Target, acetoacetate decarboxylase from an Anaerolineales bacterium: MTITTTIAAMKTALQSINPTPQSAPAAVYAFPADIDSIAYNNDMVFEVMPEPVIVVSEYIAGEQVASRVGAVDVLTWEMEVLIFLAPGFYKDAHAAAAVEALMPGWLSGYNAVLRANKRLGGEIIAFGNVDGTGQLFRVPRKGHMSWNGKEYWGIPILQPVSTVIT

Starting minibinder: SKLKRYERALERLLKKLDKALKEFEEVLEKAFGSGNVTDEDKEAISAYIGYITILLINIAFVEMKIKEAQ

The two are predicted to dock like this:
Amino acid sequence: MTITTTIAAMKTALQSINPTPQSAPAAVYAFPADIDSIAYNNDMVFEVMPEPVIVVSEYIAGEQVASRVGAVDVLTWEMEVLIFLAPGFYKDAHAAAAVEALMPGWLSGYNAVLRANKRLGGEIIAFGNVDGTGQLFRVPRKGHMSWNGKEYWGIPILQPVSTVIT
Amino acid sequence: SKLKRYERALERLLKKLDKALKEFEEVLEKAFGSGNVTDEDKEAISAYIGYITILLINIAFVEMKIKEAQ
């Protein structure tokens, strides 16, 4: 199990996300593994979004914590899941209100993906803390996010996971 | 080739907008036709307004990109 293969499994799991009312499958990328597809689609996918775009990556600013749980060594770290809903950012109360209104459906859909993929195909011990305490995930800010030097309307998610070190 | 890709994106957005507007009409008829607007109805109305707003933002942006590409 590696960070890269765990991100790939999360990408696969998130392809089944079903947010309401949008209901459309999102395009989902793993970063950096899908960099060529992202680069190819950058002019279209991130500039024009007929469907939402999701990018899954390691949260580099997060802590990696190695520990021992019973007979196994465990690595705890965070994925960053970015849900892109619209390009650009400017002072617009309508855009901010729109993301707020869509948040419950997106987070409900995201939770359903986690519940259906508790082991992420065997890549993880658990989402959240290994002992099941604390938050399952967090949304560090609402409606606004920055990625790769550009501003977007969307939903940033920080997702802790625990993996076996082998 | 960019122009054709933008035009296809616009076509998809317009189809999504048409569908969302029709679904929104159904949500409004359910909510106000019953005579009792529930909390579930209010949440659905809010979500559709949000979705339609996002679609309109994306449509305006792709129309700008089409104009720039011509």

All structures and binding outcomes described here are computed predictions rather than measurements.

## Variant 1: positions 2, 6, 48 and 50

The binder takes four mutations: p.Lys2Arg, p.Tyr6Phe, p.Tyr48Phe and p.Gly50Pro. In the starting design, the first parent, Lys2 forms a salt bridge with target Asp43, while Tyr6 packs against target Met44 and Val48 and hydrogen-bonds to Glu47. Tyr48 rests on target Pro21, and Gly50 grazes target Ala98, Ala101 and Leu102.

The variant is predicted to bind far more weakly, with no reliable placement on the target. Proline within a helix is a plausible culprit, since it breaks backbone hydrogen bonding, but the four effects cannot be separated.

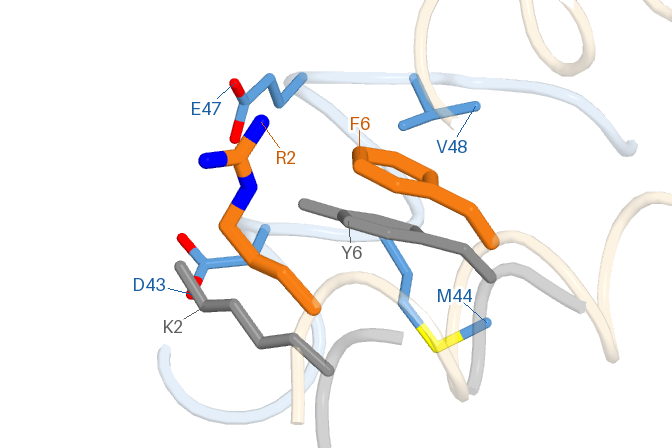
The sites of p.Tyr6Phe and p.Lys2Arg beside target Asp43, Met44, Glu47 and Val48, with old side chains gray, new ones orange and target residues blue. Each close-up shows one of several predicted models, with close polar atoms joined by dashes; a bond that most other predictions lack is treated as absent in the text.

## Variant 2: position 13

The mutation p.Leu13Ile alters a residue of the binder's first helix that leans on target Pro50. Predicted binding is essentially unchanged. Isoleucine keeps the contact, suggesting that either branching pattern can cover the proline ring. The parent stays.

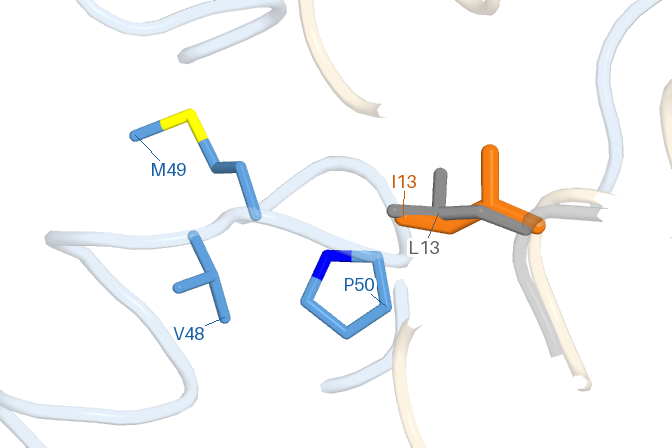
The p.Leu13Ile site with target Val48, Met49 and Pro50.

## Variant 3: position 53

In the binder's second helix, Thr53 packs against target His94 and Ala98. Replacing it through p.Thr53Ile is predicted to boost binding, and this variant becomes the parent.

Ile53 sits on Ala98, and the neighboring binder Ile54 gains a contact with target Leu102. Isoleucine keeps threonine's branched shape without the hydroxyl, which probably suits this largely nonpolar face of a target helix.

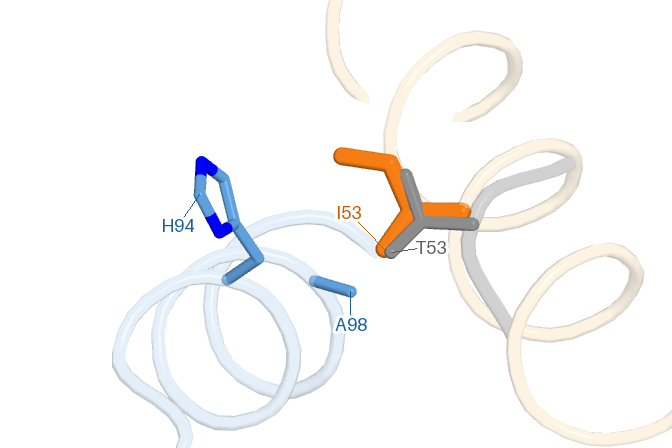
The p.Thr53Ile site with target His94 and Ala98.

## Variant 4: position 43

Binder Glu43 only brushes target Pro104, and p.Glu43Ala shortens it and removes its charge. The variant is predicted to bind about as well as the parent, which is retained. Alanine makes no consistent target contact, so the glutamate apparently contributes little.

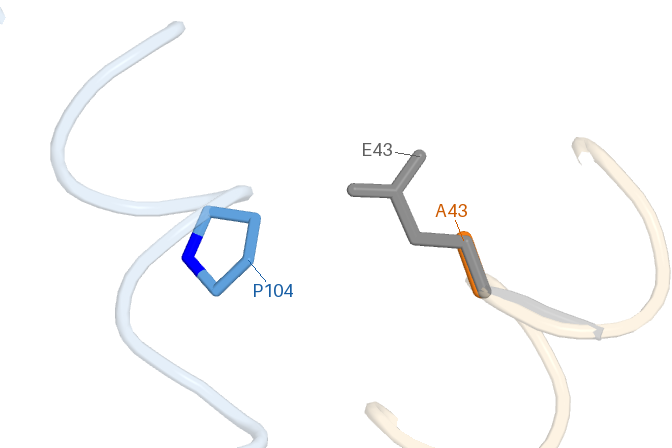
The p.Glu43Ala site with target Pro104.

## Variant 5: position 53

Next comes p.Ile53Pro, at the binder residue lying on target Ala98. This is predicted to diminish binding, so isoleucine stays. Proline scarcely reaches Ala98. Although nonpolar, it offers less packing surface and lacks the backbone NH that a helix needs, and both probably matter.

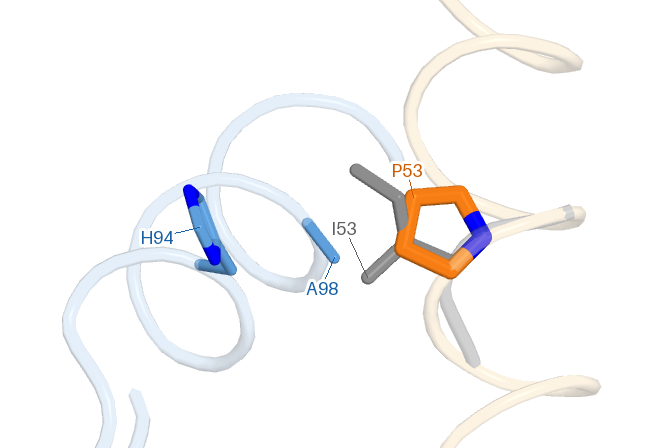
The p.Ile53Pro site with target His94 and Ala98.

## Variant 6: position 50

With p.Gly50Ile, a branched side chain appears where the binder's glycine skims target Ala98, Ala101 and Leu102. Much weaker binding is predicted, and no dependable bound arrangement emerges. Faint contact need not mean spare room: glycine may be what lets the two helices approach closely. The parent keeps it.

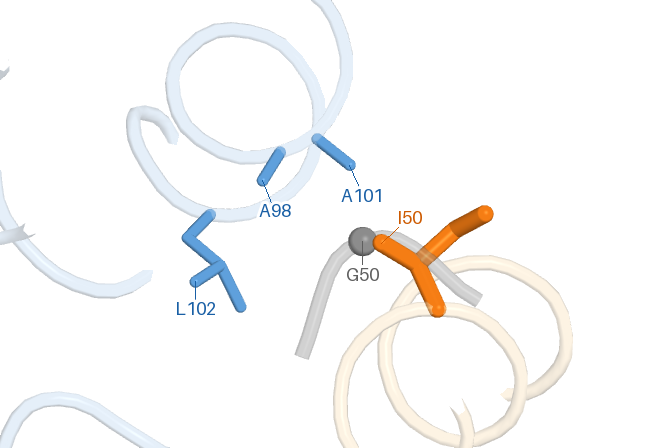
The p.Gly50Ile site with target Ala98, Ala101 and Leu102.

## Variant 7: position 50

The same binder glycine, lightly touching target Ala98, Ala101 and Leu102, receives an aromatic ring in p.Gly50Phe. The mutation is predicted to diminish binding sharply and is dropped.

Phe50 does pack against target Ala97, Ala98 and Ala101, and binder Met64 picks up target Phe89. However, binder Ile53, Ile54 and Asn58 lose their packing on target Ala98, Leu85 and Ala86, respectively. The ring seems to wedge the helix out of position, consistent with this site having little space.

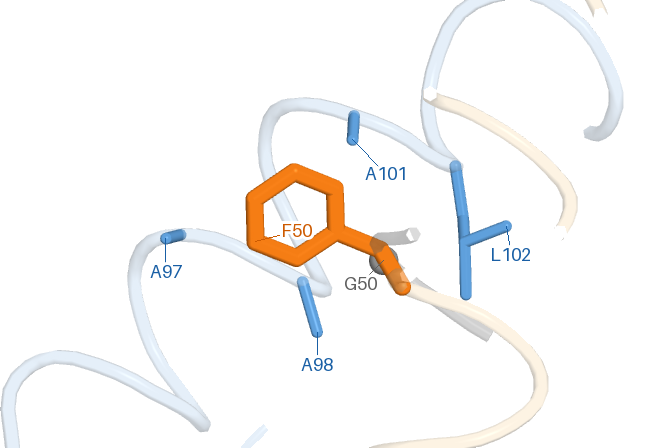
The p.Gly50Phe site with target Ala97, Ala98, Ala101 and Leu102.

## Variant 8: position 58

Binder Asn58 hydrogen-bonds to the backbone of target Leu85 and packs against Ala86. With p.Asn58Tyr, the design is predicted to bind much more weakly, and the parent stands.

Tyrosine bonds to the backbone of target Met49 and contacts Met49, Pro50, Ala86 and Pro87. Meanwhile, binder Ile54 loses target Leu85 and Leu102, and binder Lys16 loses its hydrogen bond to target Ser23. A compact amide can probably reach the target's backbone without disturbing the surrounding fit as a ring does.

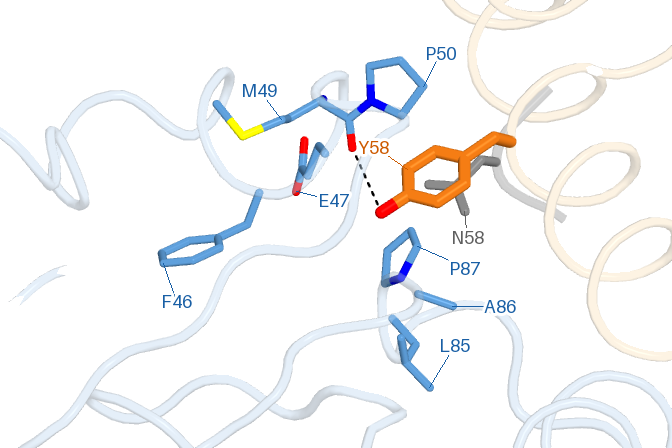
The p.Asn58Tyr site with target residues including Met49, Pro50, Leu85, Ala86 and Pro87.

## Variant 9: position 43

The mutation p.Glu43Asp keeps the negative charge but shortens a binder side chain that just reaches target Pro104. No appreciable change in binding is predicted. Like alanine, aspartate finds no lasting partner, reinforcing the impression of a peripheral position. Glutamate remains.

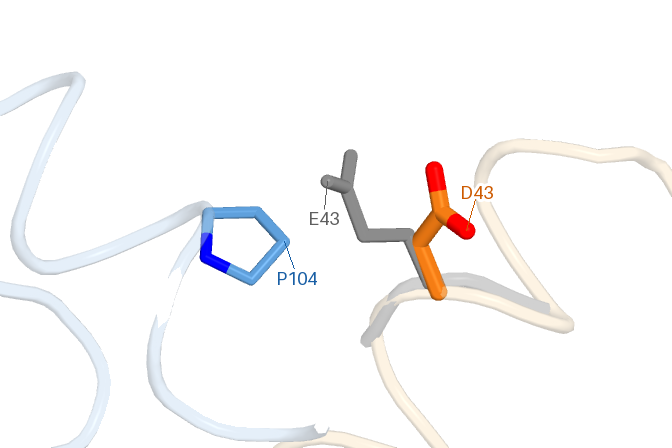
The p.Glu43Asp site with target Pro104.

## Variant 10: position 54

Binder Ile54 nestles among target Leu85, Ala98 and Leu102, and p.Ile54Trp enlarges it considerably. This is predicted to diminish binding greatly, leaving the parent in place.

Tryptophan hydrogen-bonds to the Leu85 backbone and packs against Leu85, Ala86 and Leu102, but misses Ala98. Binder Asn58 also loses its bond to Leu85 and its contact with Ala86. A broad, flat ring probably fits poorly in a space that suits a branched aliphatic chain.

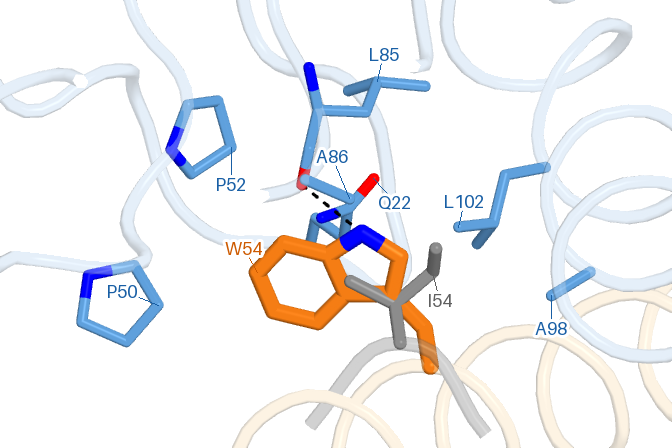
The p.Ile54Trp site with target residues including Leu85, Ala86, Ala98 and Leu102.

## Variant 11: positions 5, 6, 16 and 54

This variant combines p.Arg5Trp, p.Tyr6Lys, p.Lys16Gln and p.Ile54Tyr. In the parent, Arg5 touches target Met44, and Tyr6 contacts target Met44, Val48 and Glu47. Lys16 hydrogen-bonds to target Ser23, lies on Pro50 and forms a salt bridge with Glu51. Ile54 contacts target Leu85, Ala98 and Leu102.

The combination is predicted to bind more weakly and is set aside. Trp5 spreads over target Met44, Val45 and Val48, while Lys6 retains only Val48. Gln16 trades the salt bridge for hydrogen bonds to target Glu51 and the Pro50 backbone. Tyr54 behaves like tryptophan, bonding to Leu85 and missing Ala98 as binder Asn58 loses its hold. That ring may contribute to the decline, though no mutation is isolated.

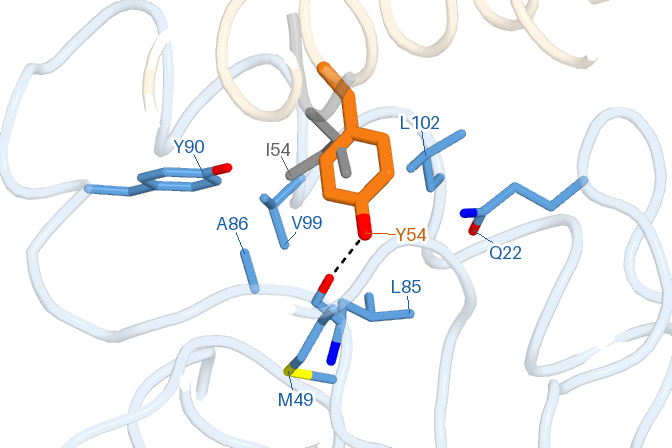
The p.Ile54Tyr site with target residues including Leu85, Ala86 and Leu102.

## Variant 12: position 54

On its own, p.Ile54Phe replaces the binder isoleucine between target Leu85, Ala98 and Leu102 with a purely nonpolar ring. The prediction is for far weaker binding, so Ile54 is kept.

Phenylalanine contacts Leu85, Ala86 and Leu102, and binder Asn58 loses nothing this time. What all three aromatic residues share is greater bulk and the lost Ala98 contact, which points to shape as the problem.

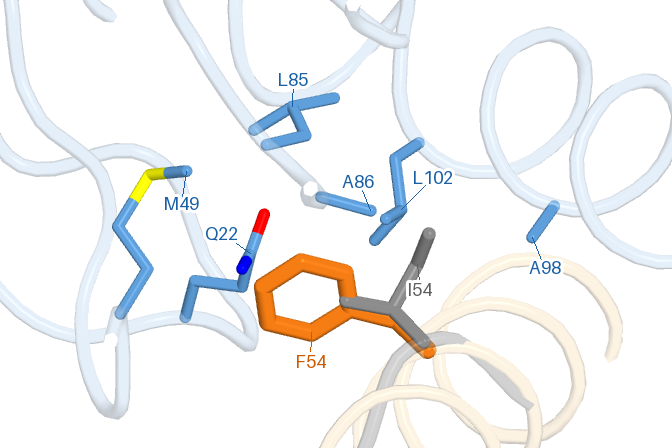
The p.Ile54Phe site with target residues including Leu85, Ala86, Ala98 and Leu102.

## Variant 13: position 48

Binder Tyr48 lies against target Pro21, and p.Tyr48Trp widens its ring. Predicted binding holds steady, and the parent is unchanged. Tryptophan still covers Pro21, as aromatic rings commonly do with proline. Binder Lys16 loses target Ser23 and binder Ile54 loses target Leu102, without evident net cost.

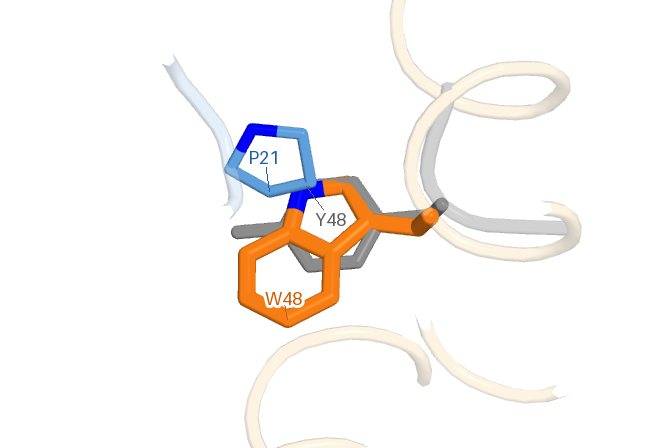
The p.Tyr48Trp site with target Pro21.

## Variant 14: position 51

The mutation p.Tyr51Asn shrinks a binder residue that packs against Pro21 and Gln22 in a target loop. The variant is predicted to bind more tightly and becomes the new parent.

Asparagine preserves both contacts and adds a hydrogen bond to Gln22. A small polar side chain may sit more comfortably against this loop than a bulky ring, so the new bond need not be the cause of the gain.

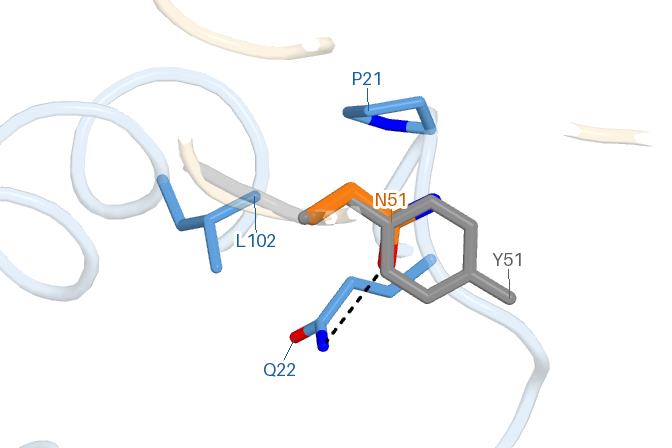
The p.Tyr51Asn site with target Pro21, Gln22 and Leu102.

## Variant 15: position 6

Here p.Tyr6Trp changes the binder ring resting on target Met44 and Val48. The mutation is predicted to leave binding much the same and is not adopted. Tryptophan keeps both contacts and also packs against target Glu47, suggesting that tyrosine already covers the useful surface.

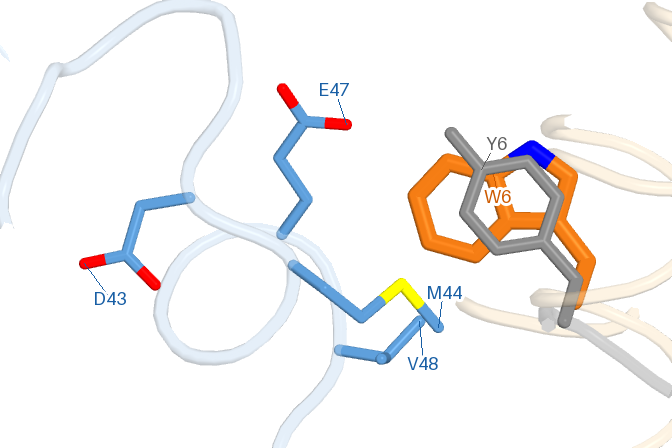
The p.Tyr6Trp site with target Asp43, Met44, Glu47 and Val48.

## Variant 16: positions 9, 60, 61 and 62

The binder receives p.Ala9Ile, p.Ala60Ile, p.Phe61Gln and p.Val62Ala together. Beforehand, Ala9 grazes target Pro50, Ala60 has no regular target contact, Phe61 packs against target Pro87 and Phe89, and Val62 meets target Val48.

The set is predicted to boost binding, and all four mutations pass into the parent. Ile9 packs against Val48 and Pro50, Gln61 contacts Val48 and Pro87, and Ala62 still touches Val48. Ile60 stays clear of the target, while binder Tyr6 gains a hydrogen bond to the backbone of target Asp43. Enlarging one side chain and trimming others may improve the fit around Val48, but none can be credited individually.

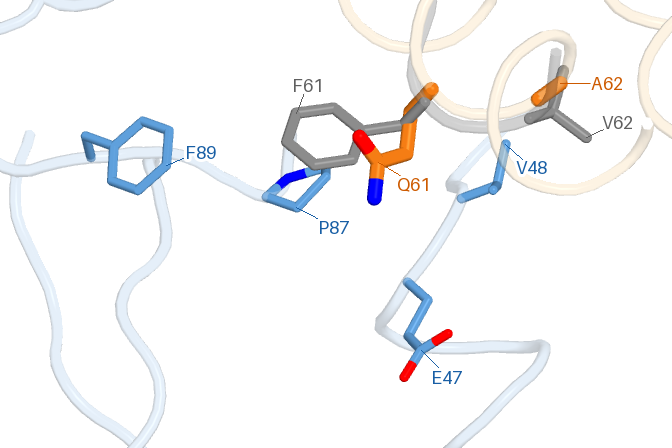
The p.Phe61Gln and p.Val62Ala sites with target Glu47, Val48, Pro87 and Phe89.

## Variant 17: positions 5, 46, 53 and 58

The mutations are p.Arg5Lys, p.Ser46Glu, p.Ile53Glu and p.Asn58Tyr. The parent's Arg5 touches target Met44, Ser46 skims target Ala101, and Ile53 packs against target His94 and Ala98. Asn58 hydrogen-bonds to the target backbone at Met49 and Leu85.

This variant is predicted to bind far more weakly and goes no further. Lys5 loses Met44, Glu46 remains marginal, and Glu53 exchanges its packing for a hydrogen bond to His94. Tyr58 bonds to Leu85 but not Met49, and binder Tyr6 and Ile9 both lose target Val48. Tyr58 is a likely contributor given its earlier solo result, and a charge facing Ala98 may add to the cost.

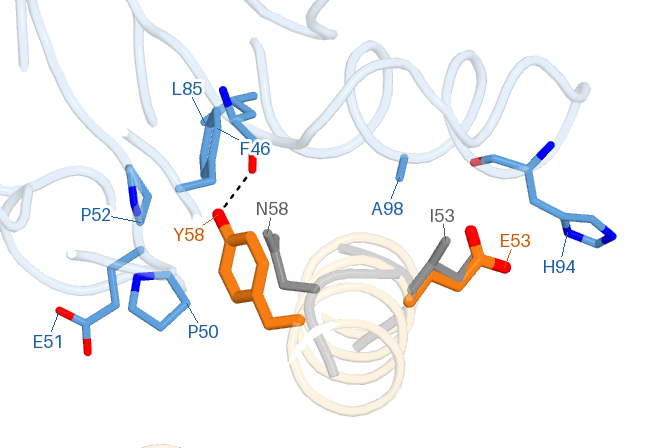
The p.Asn58Tyr and p.Ile53Glu sites with target residues including Pro50, Leu85, His94 and Ala98.

## Variant 18: positions 47, 48, 53 and 61

This set comprises p.Ala47Val, p.Tyr48Phe, p.Ile53Met and p.Gln61Glu. Binder Ala47 and Tyr48 both touch target Pro21, Ile53 contacts target His94 and Ala98, and Gln61 contacts target Val48 and Pro87.

Together they are predicted to diminish binding severely, so the parent is retained. Every new residue keeps its predecessor's partners, although binder Asn51 loses target Gln22 and binder Glu43 loses target Pro104. These contacts hardly explain so large a drop. One possibility is repulsion between the new Glu61 and nearby target Glu47.

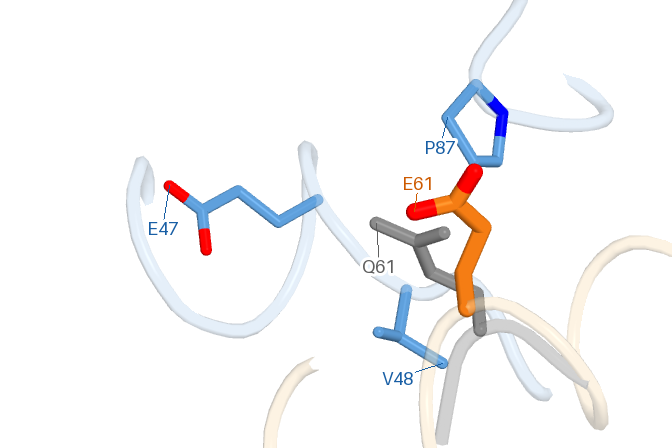
The p.Gln61Glu site with target Glu47, Val48 and Pro87.

## Variant 19: position 51

Binder Asn51 packs against target Pro21 and Gln22 and hydrogen-bonds to the latter, and p.Asn51Ser makes it smaller still. The variant is predicted to bind about as tightly as the parent, which stays.

Serine lacks that bond and only grazes target Pro21, Gln22 and Leu102. The earlier gain at this position therefore probably owes more to removing tyrosine than to bonding with Gln22.

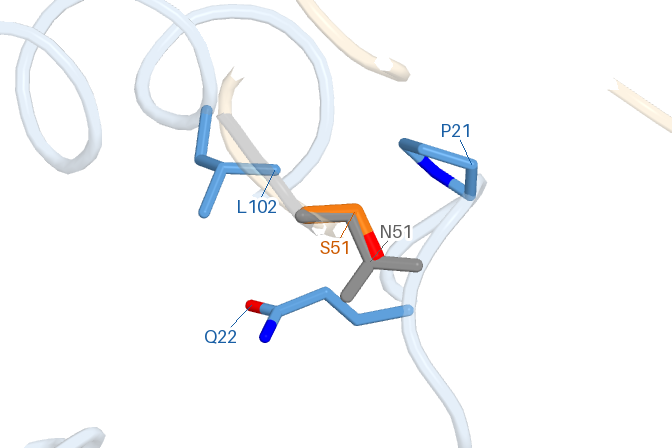
The p.Asn51Ser site with target Pro21, Gln22 and Leu102.

## The resulting design

The best design is variant 16, carrying p.Ala9Ile, p.Tyr51Asn, p.Thr53Ile, p.Ala60Ile, p.Phe61Gln and p.Val62Ala. It is predicted to bind far more tightly than the starting design, with a confidently modelled interface.

Final sequence: SKLKRYERILERLLKKLDKALKEFEEVLEKAFGSGNVTDEDKEAISAYIGNIIILLINIIQAEMKIKEAQ

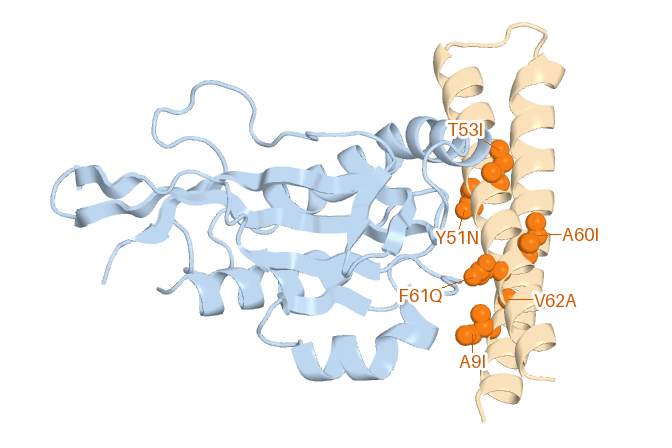
The final complex, with the target pale blue, the binder pale orange and side chains that differ from the start as orange spheres.

## What the target wants

The predictions favor a close fit of compact side chains along the binder's second helix. That means glycine at 50, isoleucine at 53 against target His94 and Ala98, and isoleucine at 54 against target Leu85 and Ala98. Asparagine at 58 reaches the target backbone at Met49 and Leu85, and a small polar residue at 51 suits target Pro21 and Gln22.

Around target Val48 and Pro50, they favor binder Ile9, Gln61 and Ala62, assessed only as a group with Ile60. Binder Lys2, Arg12, Lys16 and Lys65 form salt bridges with target Asp43, Glu51 and Glu47, though none is tested alone. Tyrosine or tryptophan serves at binder positions 6 and 48, leucine or isoleucine serves at 13, and 43 is tolerant.

The predictions disfavor bulk at binder position 50, aromatic rings at 51, 54 and 58, and proline within the second helix. New negative charges at 53 and 61 are suspect, but appear only alongside other mutations. Above all, the modelled interface gains little from extra contacts when the side chain making them disturbs the fit of its neighbors.